Researcher: The target is phosphoserine aminotransferase from Gammaproteobacteria, possibly just one domain: MKALGGVDAIEKINKTKAALLYKAIDDNPFYYNNVALENRSSMNVPFWLTNEALNSEFLSAAQDQGLMALKGHRIVGGMRASIYNAMPLEGVEALVRFMNEFAQQHA

The starting design is an 88-residue minibinder: SAKAIVYFVNKFEYSVERAVERDELTEEDIEEKVAAFREELYRVIMETDLTPEEKSIALEEFYEDLEEFKNNMMFFARLRAEERAAAQ

A model of the two together, with the target as the first chain:
Amino acid sequence: MKALGGVDAIEKINKTKAALLYKAIDDNPFYYNNVALENRSSMNVPFWLTNEALNSEFLSAAQDQGLMALKGHRIVGGMRASIYNAMPLEGVEALVRFMNEFAQQHA
Amino acid sequence: SAKAIVYFVNKFEYSVERAVERDELTEEDIEEKVAAFREELYRVIMETDLTPEEKSIALEEFYEDLEEFKNNMMFFARLRAEERAAAQ
């Protein structure tokens, strides 16, 4: 059965989610990810706040909006979004909106 | 630095993702590539100046990520194999 256009359609949705999040990171000086553009994973998206003093506030504010599990690995710090299969497109859109609003509030 | 480990893993993941998208890897191929990379990642982490406890934590966290990544890639490889079989 060819429901939803098969595996290519699933991959296209995952690429769309990744593109939205990486654009939100790249277009905003409050955030960064130094991985070469052509080597970025579609599944696990690391990013860092340029002002690390805001990390705890970022995580707390995100959690208040239902955006969970963004804390990066303990030895690395920063943030990590797992957007593959587990997060619908609407969830990535909410995360991007939050990131833009958070950056504006601390501009 | 610890961020370098993240970048090292991301580069590997990207290469596998592209190969799976191009229908170039079987589930067995993915298993082998991830197993080989786990060995390489071990050496990279052990060569850092992290403390022994930090190295243990890093191995646990990144190995968990790699297992999840492997399962996702094998899922897509299986779907592509099923589509090829149906097209024949």

Where do they meet?

Modeller: Binder helix 1 lies across target P46, W48 and the loop around N39 to S42. Helix 3 runs from the target's H73 to V76 loop, past Y84, to the helix bearing V7 and E11. All structures and effects of sequence changes here are computed, not measured. Each mutant is compared with the reference, the best design so far, and every change is in the binder.

Researcher: Does the mutant with F62→R and L79→M hold the target more tightly?

Modeller: Seemingly not; its predicted grip stays similar. R62 keeps phenylalanine's contacts with target H73 and V76 and hydrogen-bonds to H73, but brings positive charge near target R80. M79 still touches target V7 and adds M1. Neither change is kept.

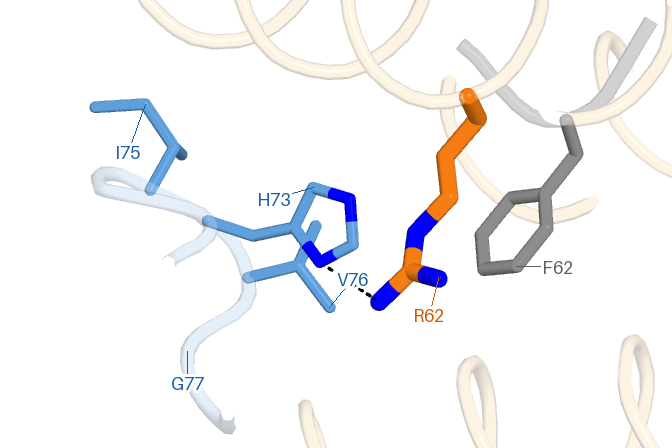
F62→R beside target H73, I75 and V76, with the old side chain gray, the new one orange and target residues blue. Throughout, dashed lines are the polar contacts of just the one model drawn; the description keeps to bonds found in a majority of the models.

Researcher: Would E13→M leave binding unaffected?

Modeller: No, predicted binding rises. Glutamate only grazes target S41 and N44, whereas methionine settles against both. A flexible, uncharged chain probably fills this space without the cost of burying a charge. This mutant becomes the reference.

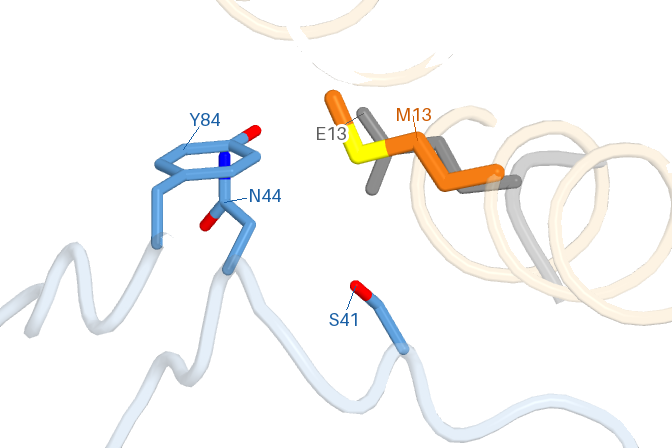
E13→M with target S41, N44 and Y84.

Researcher: How do I5→Q and E21→D alter the interaction?

Modeller: They leave it about the same in the model. Position 5 loses only a marginal contact with target I75. D21, still acidic, keeps the salt bridge to target K15 and remains near the like-charged E11. The reference stands.

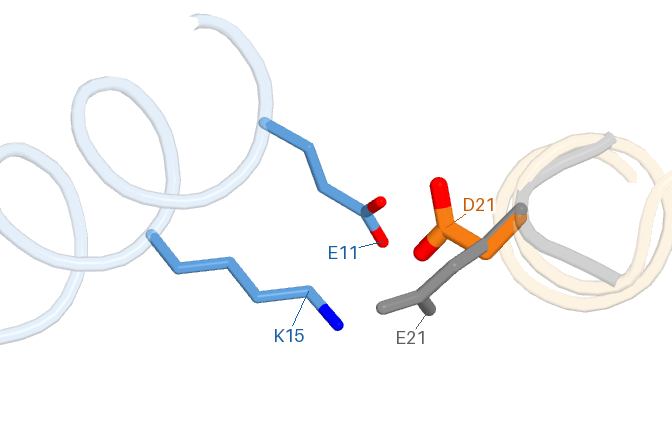
E21→D with target E11 and K15.

Researcher: Does E83→A tighten the hold?

Modeller: Apparently not; the computed hold is similar, so E83 stays. Alanine gives up contact with target V7, including a hydrogen bond to its backbone, and touches A3 and L4 instead. That bond seems dispensable.

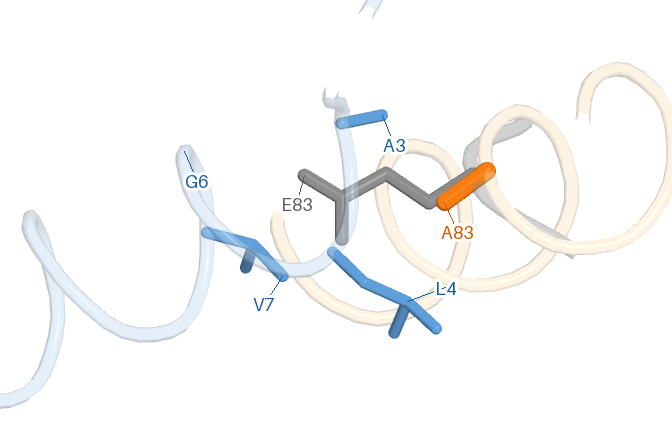
E83→A with target A3, L4 and V7.

Researcher: Is binding indifferent to F62→M?

Modeller: Essentially yes, by prediction. Methionine keeps target H73 and loses V76, while binder L50 picks up target I75. The aromatic ring appears unnecessary, but replacing it offers nothing, so it remains.

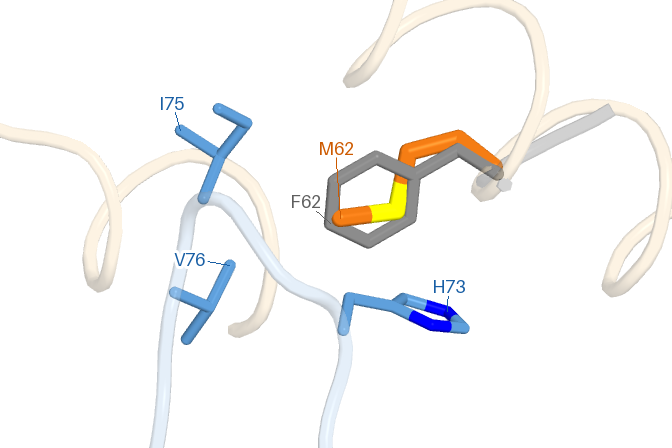
F62→M with target H73, I75 and V76.

Researcher: What do E68→P and R80→Y do to the interaction?

Modeller: They diminish it in the model, and are dropped. Proline loses glutamate's hydrogen bond to target S82. Tyrosine exchanges arginine's salt bridges to target D8 and E11 for a hydrogen bond and contact with E11. Either loss could be responsible.

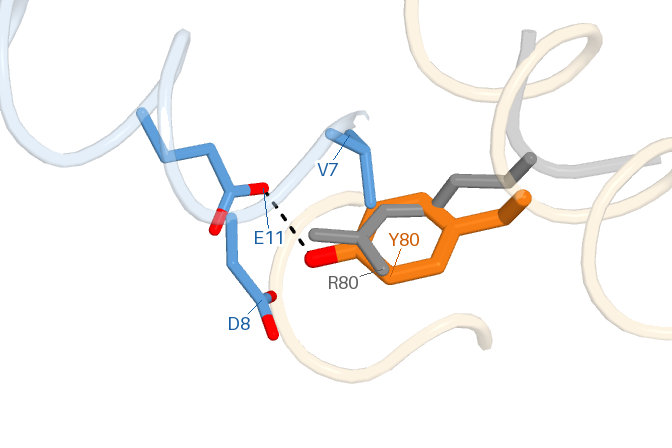
Binder R80→Y with target V7, D8 and E11.

Researcher: Do F69→M and M73→S give a firmer grip?

Modeller: Seemingly not; the predicted grip is similar. Either residue at 69 only brushes target Y84. The short serine loses methionine's contact with target M43, which suggests that contact contributes little. The reference is unchanged.

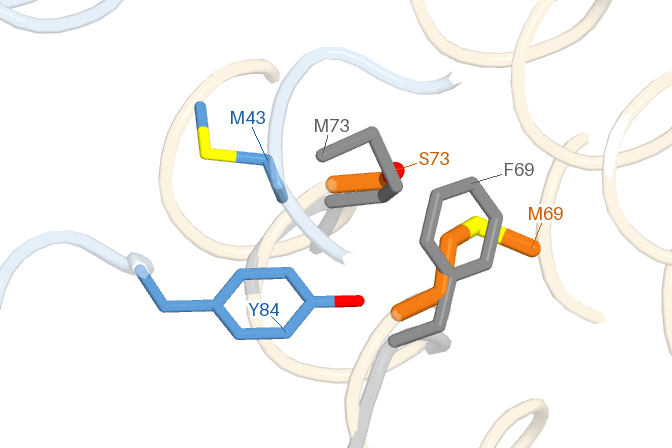
F69→M and M73→S with target M43 and Y84.

Researcher: Would binding be the same with E17→Q and N72→Y?

Modeller: No, it is expected to drop, so neither is kept. Glutamate hydrogen-bonds to target S41 and S42, while neutral glutamine holds only S42. The bulkier Y72 adds target M43 to its Y84 contact, and binder N10 loses its bond to the target S41 backbone. The serine loop seems less well held, though either change might cause that.

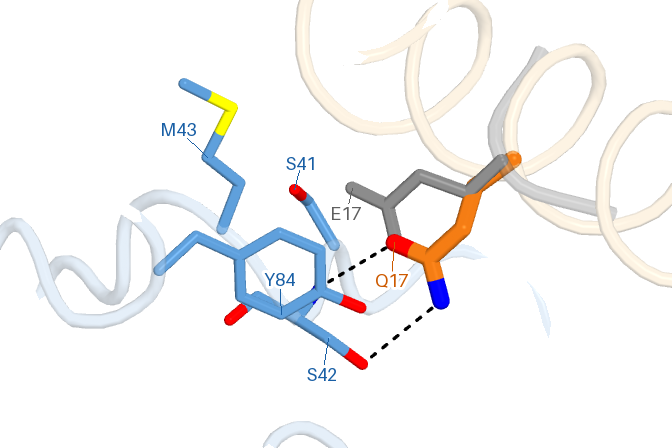
E17→Q with target S41, S42 and M43.

Researcher: How do E21→R and F76→Y affect the interaction?

Modeller: The modelled interaction is much the same, and both are set aside. R21 switches its salt bridge from target K15 to E11. Y76 keeps target V7 and hydrogen-bonds to E11, but loses phenylalanine's contacts with I10, M43 and N85. Gains and losses may cancel.

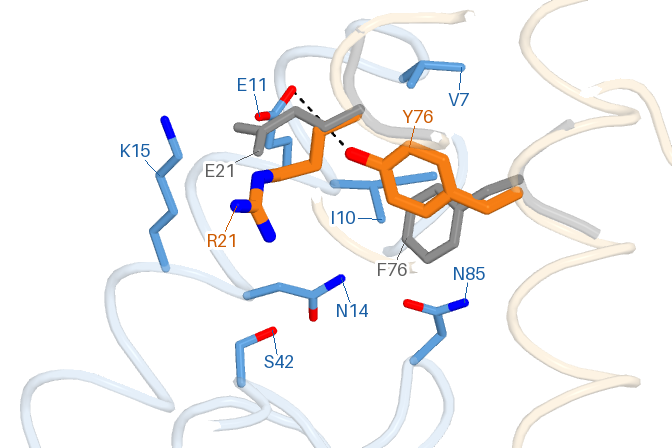
F76→Y and E21→R with target V7, I10, E11 and K15.

Researcher: Does the mutant with A2→P and Y14→H hold on more tightly?

Modeller: Seemingly yes, in the prediction, and it becomes the reference. Proline, generally tolerated at the start of a helix, touches target I75 and V76 as alanine does. Histidine keeps tyrosine's contacts with target E38, N39 and R40, and adds hydrogen bonds to the E38 and R40 backbone. Those bonds are a plausible cause, though the changes come together.

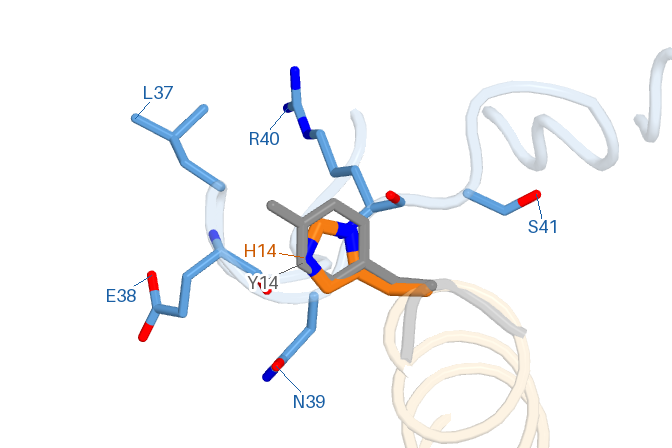
Y14→H with target E38, N39 and R40.

Researcher: Would H14→Y with E68→A leave binding unaffected?

Modeller: No, predicted binding falls, so the reference stays. Tyrosine forfeits those backbone bonds. Alanine still touches target Y84, but cannot make the salt bridge to target R80 or the hydrogen bond to S82 that E68 makes in this reference. Both losses may count.

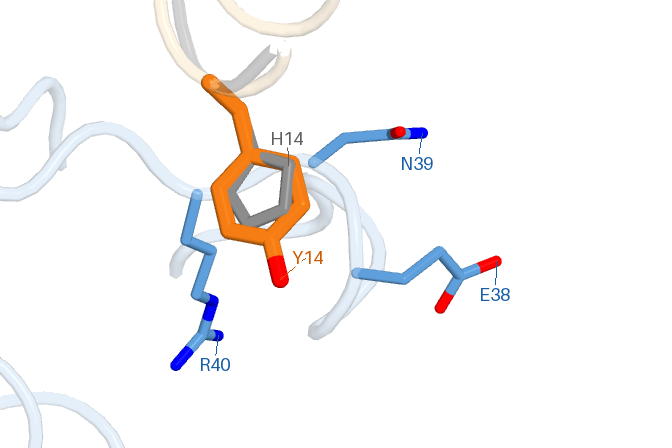
H14→Y with target E38, N39 and R40.

Researcher: What does E68→H do by itself?

Modeller: It weakens the computed interaction and is discarded. Histidine loses the links to target R80 and S82 and hardly reaches Y84. Binder N10, D65 and F69 also lose contacts. This single change suggests that, in this reference, an acid suits the spot beside the target's arginine.

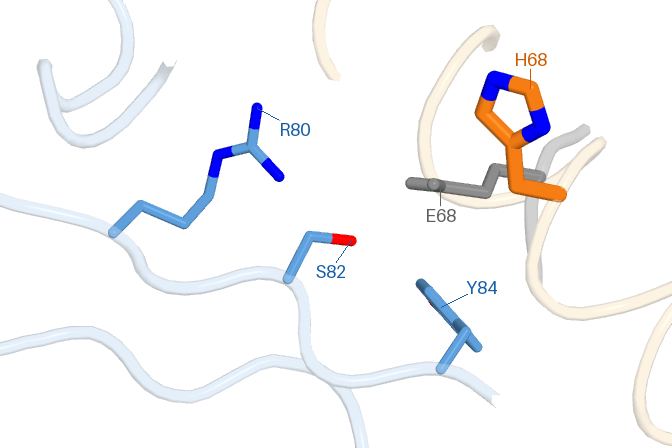
E68→H with target R80, S82 and Y84.

Researcher: Do K3→N and N72→R strengthen the grip?

Modeller: Seemingly not; the predicted grip loosens greatly, and neither stays. The shorter N3 loses lysine's hydrogen bond to target Y32 and most of its contact with W48. R72 adds target M43 alongside Y84, while binder N10 lets go of target S41 and P46. The blame cannot be divided.

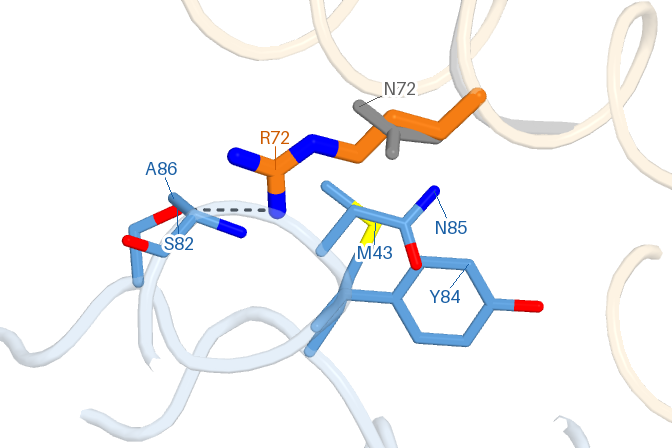
N72→R with target M43, Y84 and N85.

Researcher: Is binding unaffected by E17→M with N72→R?

Modeller: No, it drops sharply in the model, so the reference holds. Methionine touches target S42, M43 and Y84 but replaces none of glutamate's hydrogen bonds to the serines. R72 reaches target M43 and bonds to the Y84 backbone, while binder M13 loses target S41 and N44. Extra contact around M43 appears a poor substitute for holding the serine loop.

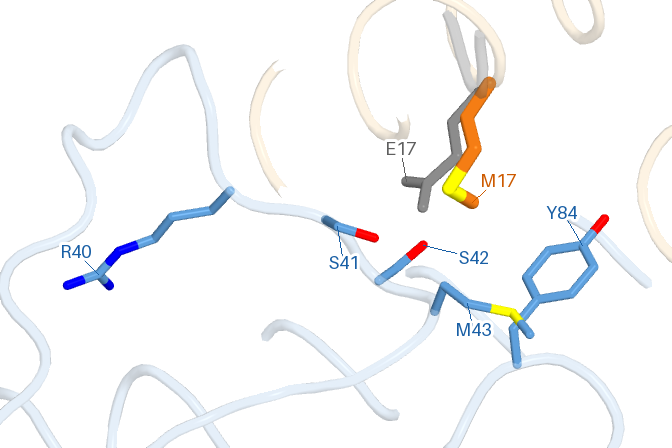
E17→M with target S41, S42, M43 and Y84.

Researcher: How do N10→Q and F76→L alter the interaction?

Modeller: They enhance it in the prediction, making this the reference. Glutamine, one carbon longer, keeps target P46 and the bond to the S41 backbone, adding contact with V35 and a bond to the N44 backbone. Leucine keeps target V7 and N85 but loses I10 and M43. Binder N72 now hydrogen-bonds to target N85, perhaps because the smaller leucine lets the helix settle. Either change could be helping.

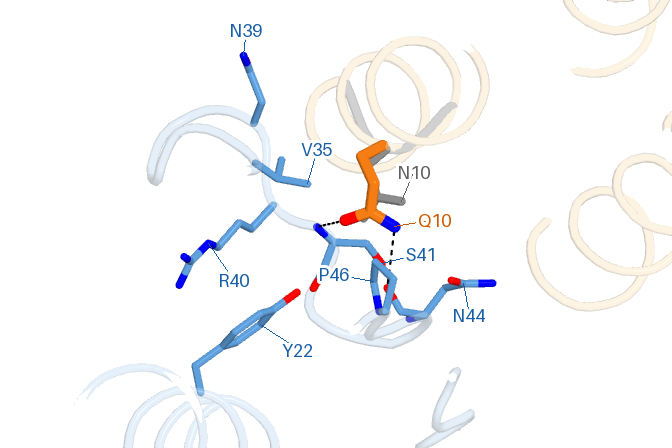
N10→Q with target V35, S41, N44 and P46.

Researcher: Does the mutant with E68→P and F75→E bind more tightly?

Modeller: Apparently not; computed binding is similar, and neither is adopted. E75 turns a contact with target N85 into a hydrogen bond. In this reference E68 merely rests against target Y84, as proline does, which may explain why replacing it now seems to cost little.

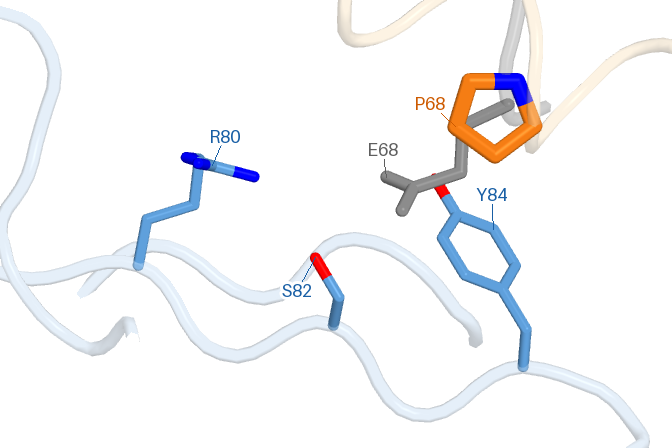
E68→P with target R80, S82 and Y84.

Researcher: Would E17→K and N72→S leave binding as it is?

Modeller: No, predicted binding falls steeply, and both are dropped. Lysine gains a salt bridge to target E11 and keeps a bond to S42, but loses S41. Serine keeps target Y84 and loses asparagine's hydrogen bonds to N85. Binder M13 and H14 lose contacts too, so the disturbance seems to spread.

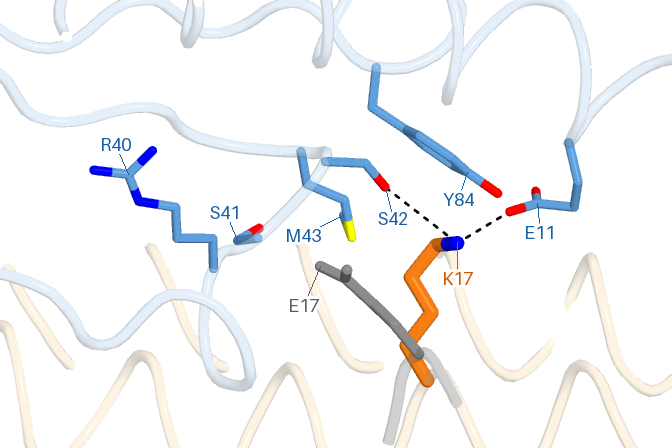
E17→K with target E11, S41, S42 and Y84.

Researcher: What effect do E61→K and F62→I have?

Modeller: Little, according to the model, so neither is retained. Lysine keeps target H73 but loses the salt bridge and backbone bond to R74, and isoleucine only skims H73 and V76. Binder I5, V6 and L50 gain nonpolar contacts, but the contacts don't clearly explain this tolerance.

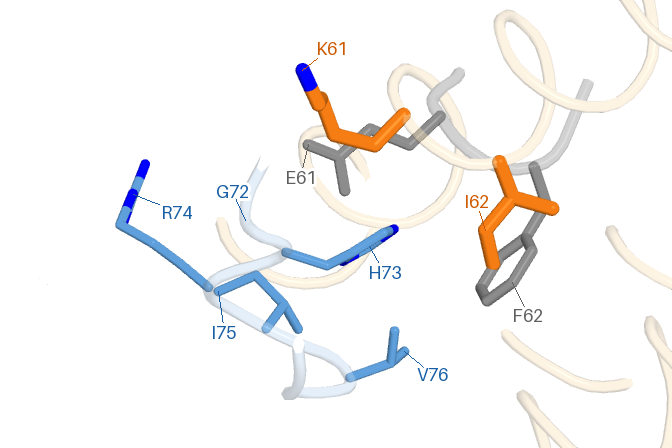
E61→K and F62→I with target H73, R74 and V76.

Researcher: Do E68→P and F69→Y tighten the hold?

Modeller: Seemingly not; the predicted hold stays similar. Proline again preserves contact with target Y84. Tyrosine reaches Y84 too, where phenylalanine has no stable partner, while binder D65 loses a contact with target H73. The reference stays.

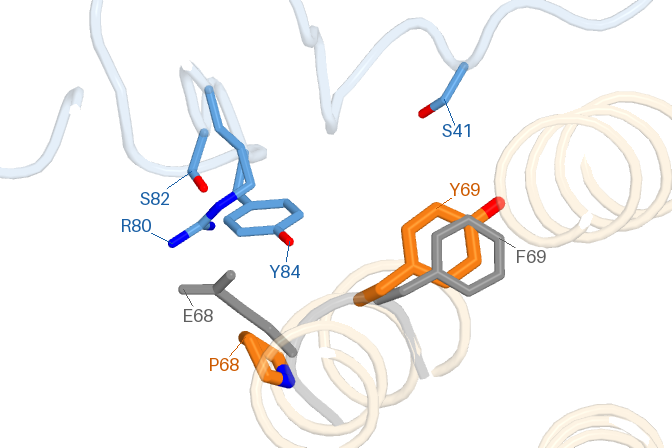
E68→P and F69→Y with target R80, S82 and Y84.

Researcher: Which design comes out best overall?

Modeller: The one carrying A2→P, N10→Q, E13→M, Y14→H and F76→L. It has a confidently modelled interface and is predicted to bind far better than the start: SPKAIVYFVQKFMHSVERAVERDELTEEDIEEKVAAFREELYRVIMETDLTPEEKSIALEEFYEDLEEFKNNMMFLARLRAEERAAAQ

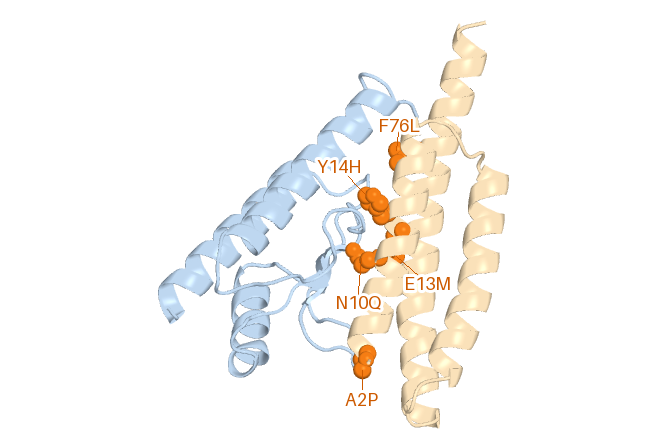
The final complex, with the target pale blue, the binder pale orange and side chains that differ from the start as orange spheres.

Researcher: So what does this target want from a binder?

Modeller: The predictions favor a close fit of helix 1 against the target stretch from E38 to N44. That means uncharged methionine at binder position 13, and hydrogen-bonding side chains that reach the target backbone: glutamine at 10, histidine at 14 and glutamate at 17. Of these, only M13 is isolated by a single change.

On helix 3, they favor N72 bonding to target N85, with leucine nearby at 76. Glutamate at 68 seems to matter when it engages target R80 and S82. Binder K3 near target Y32, and binder R80 facing target D8 and E11, are prudent to keep, though the evidence comes from pairs.

Binder positions 5, 21, 61, 62, 69, 73, 75, 79 and 83 appear tolerant of the changes tried. Avoid trading the hydrogen bonds around the target's serines and N85 for bulk or positive charge. Every mutant replacing binder E17 or N72 is predicted to bind more weakly, although neither residue is ever changed alone.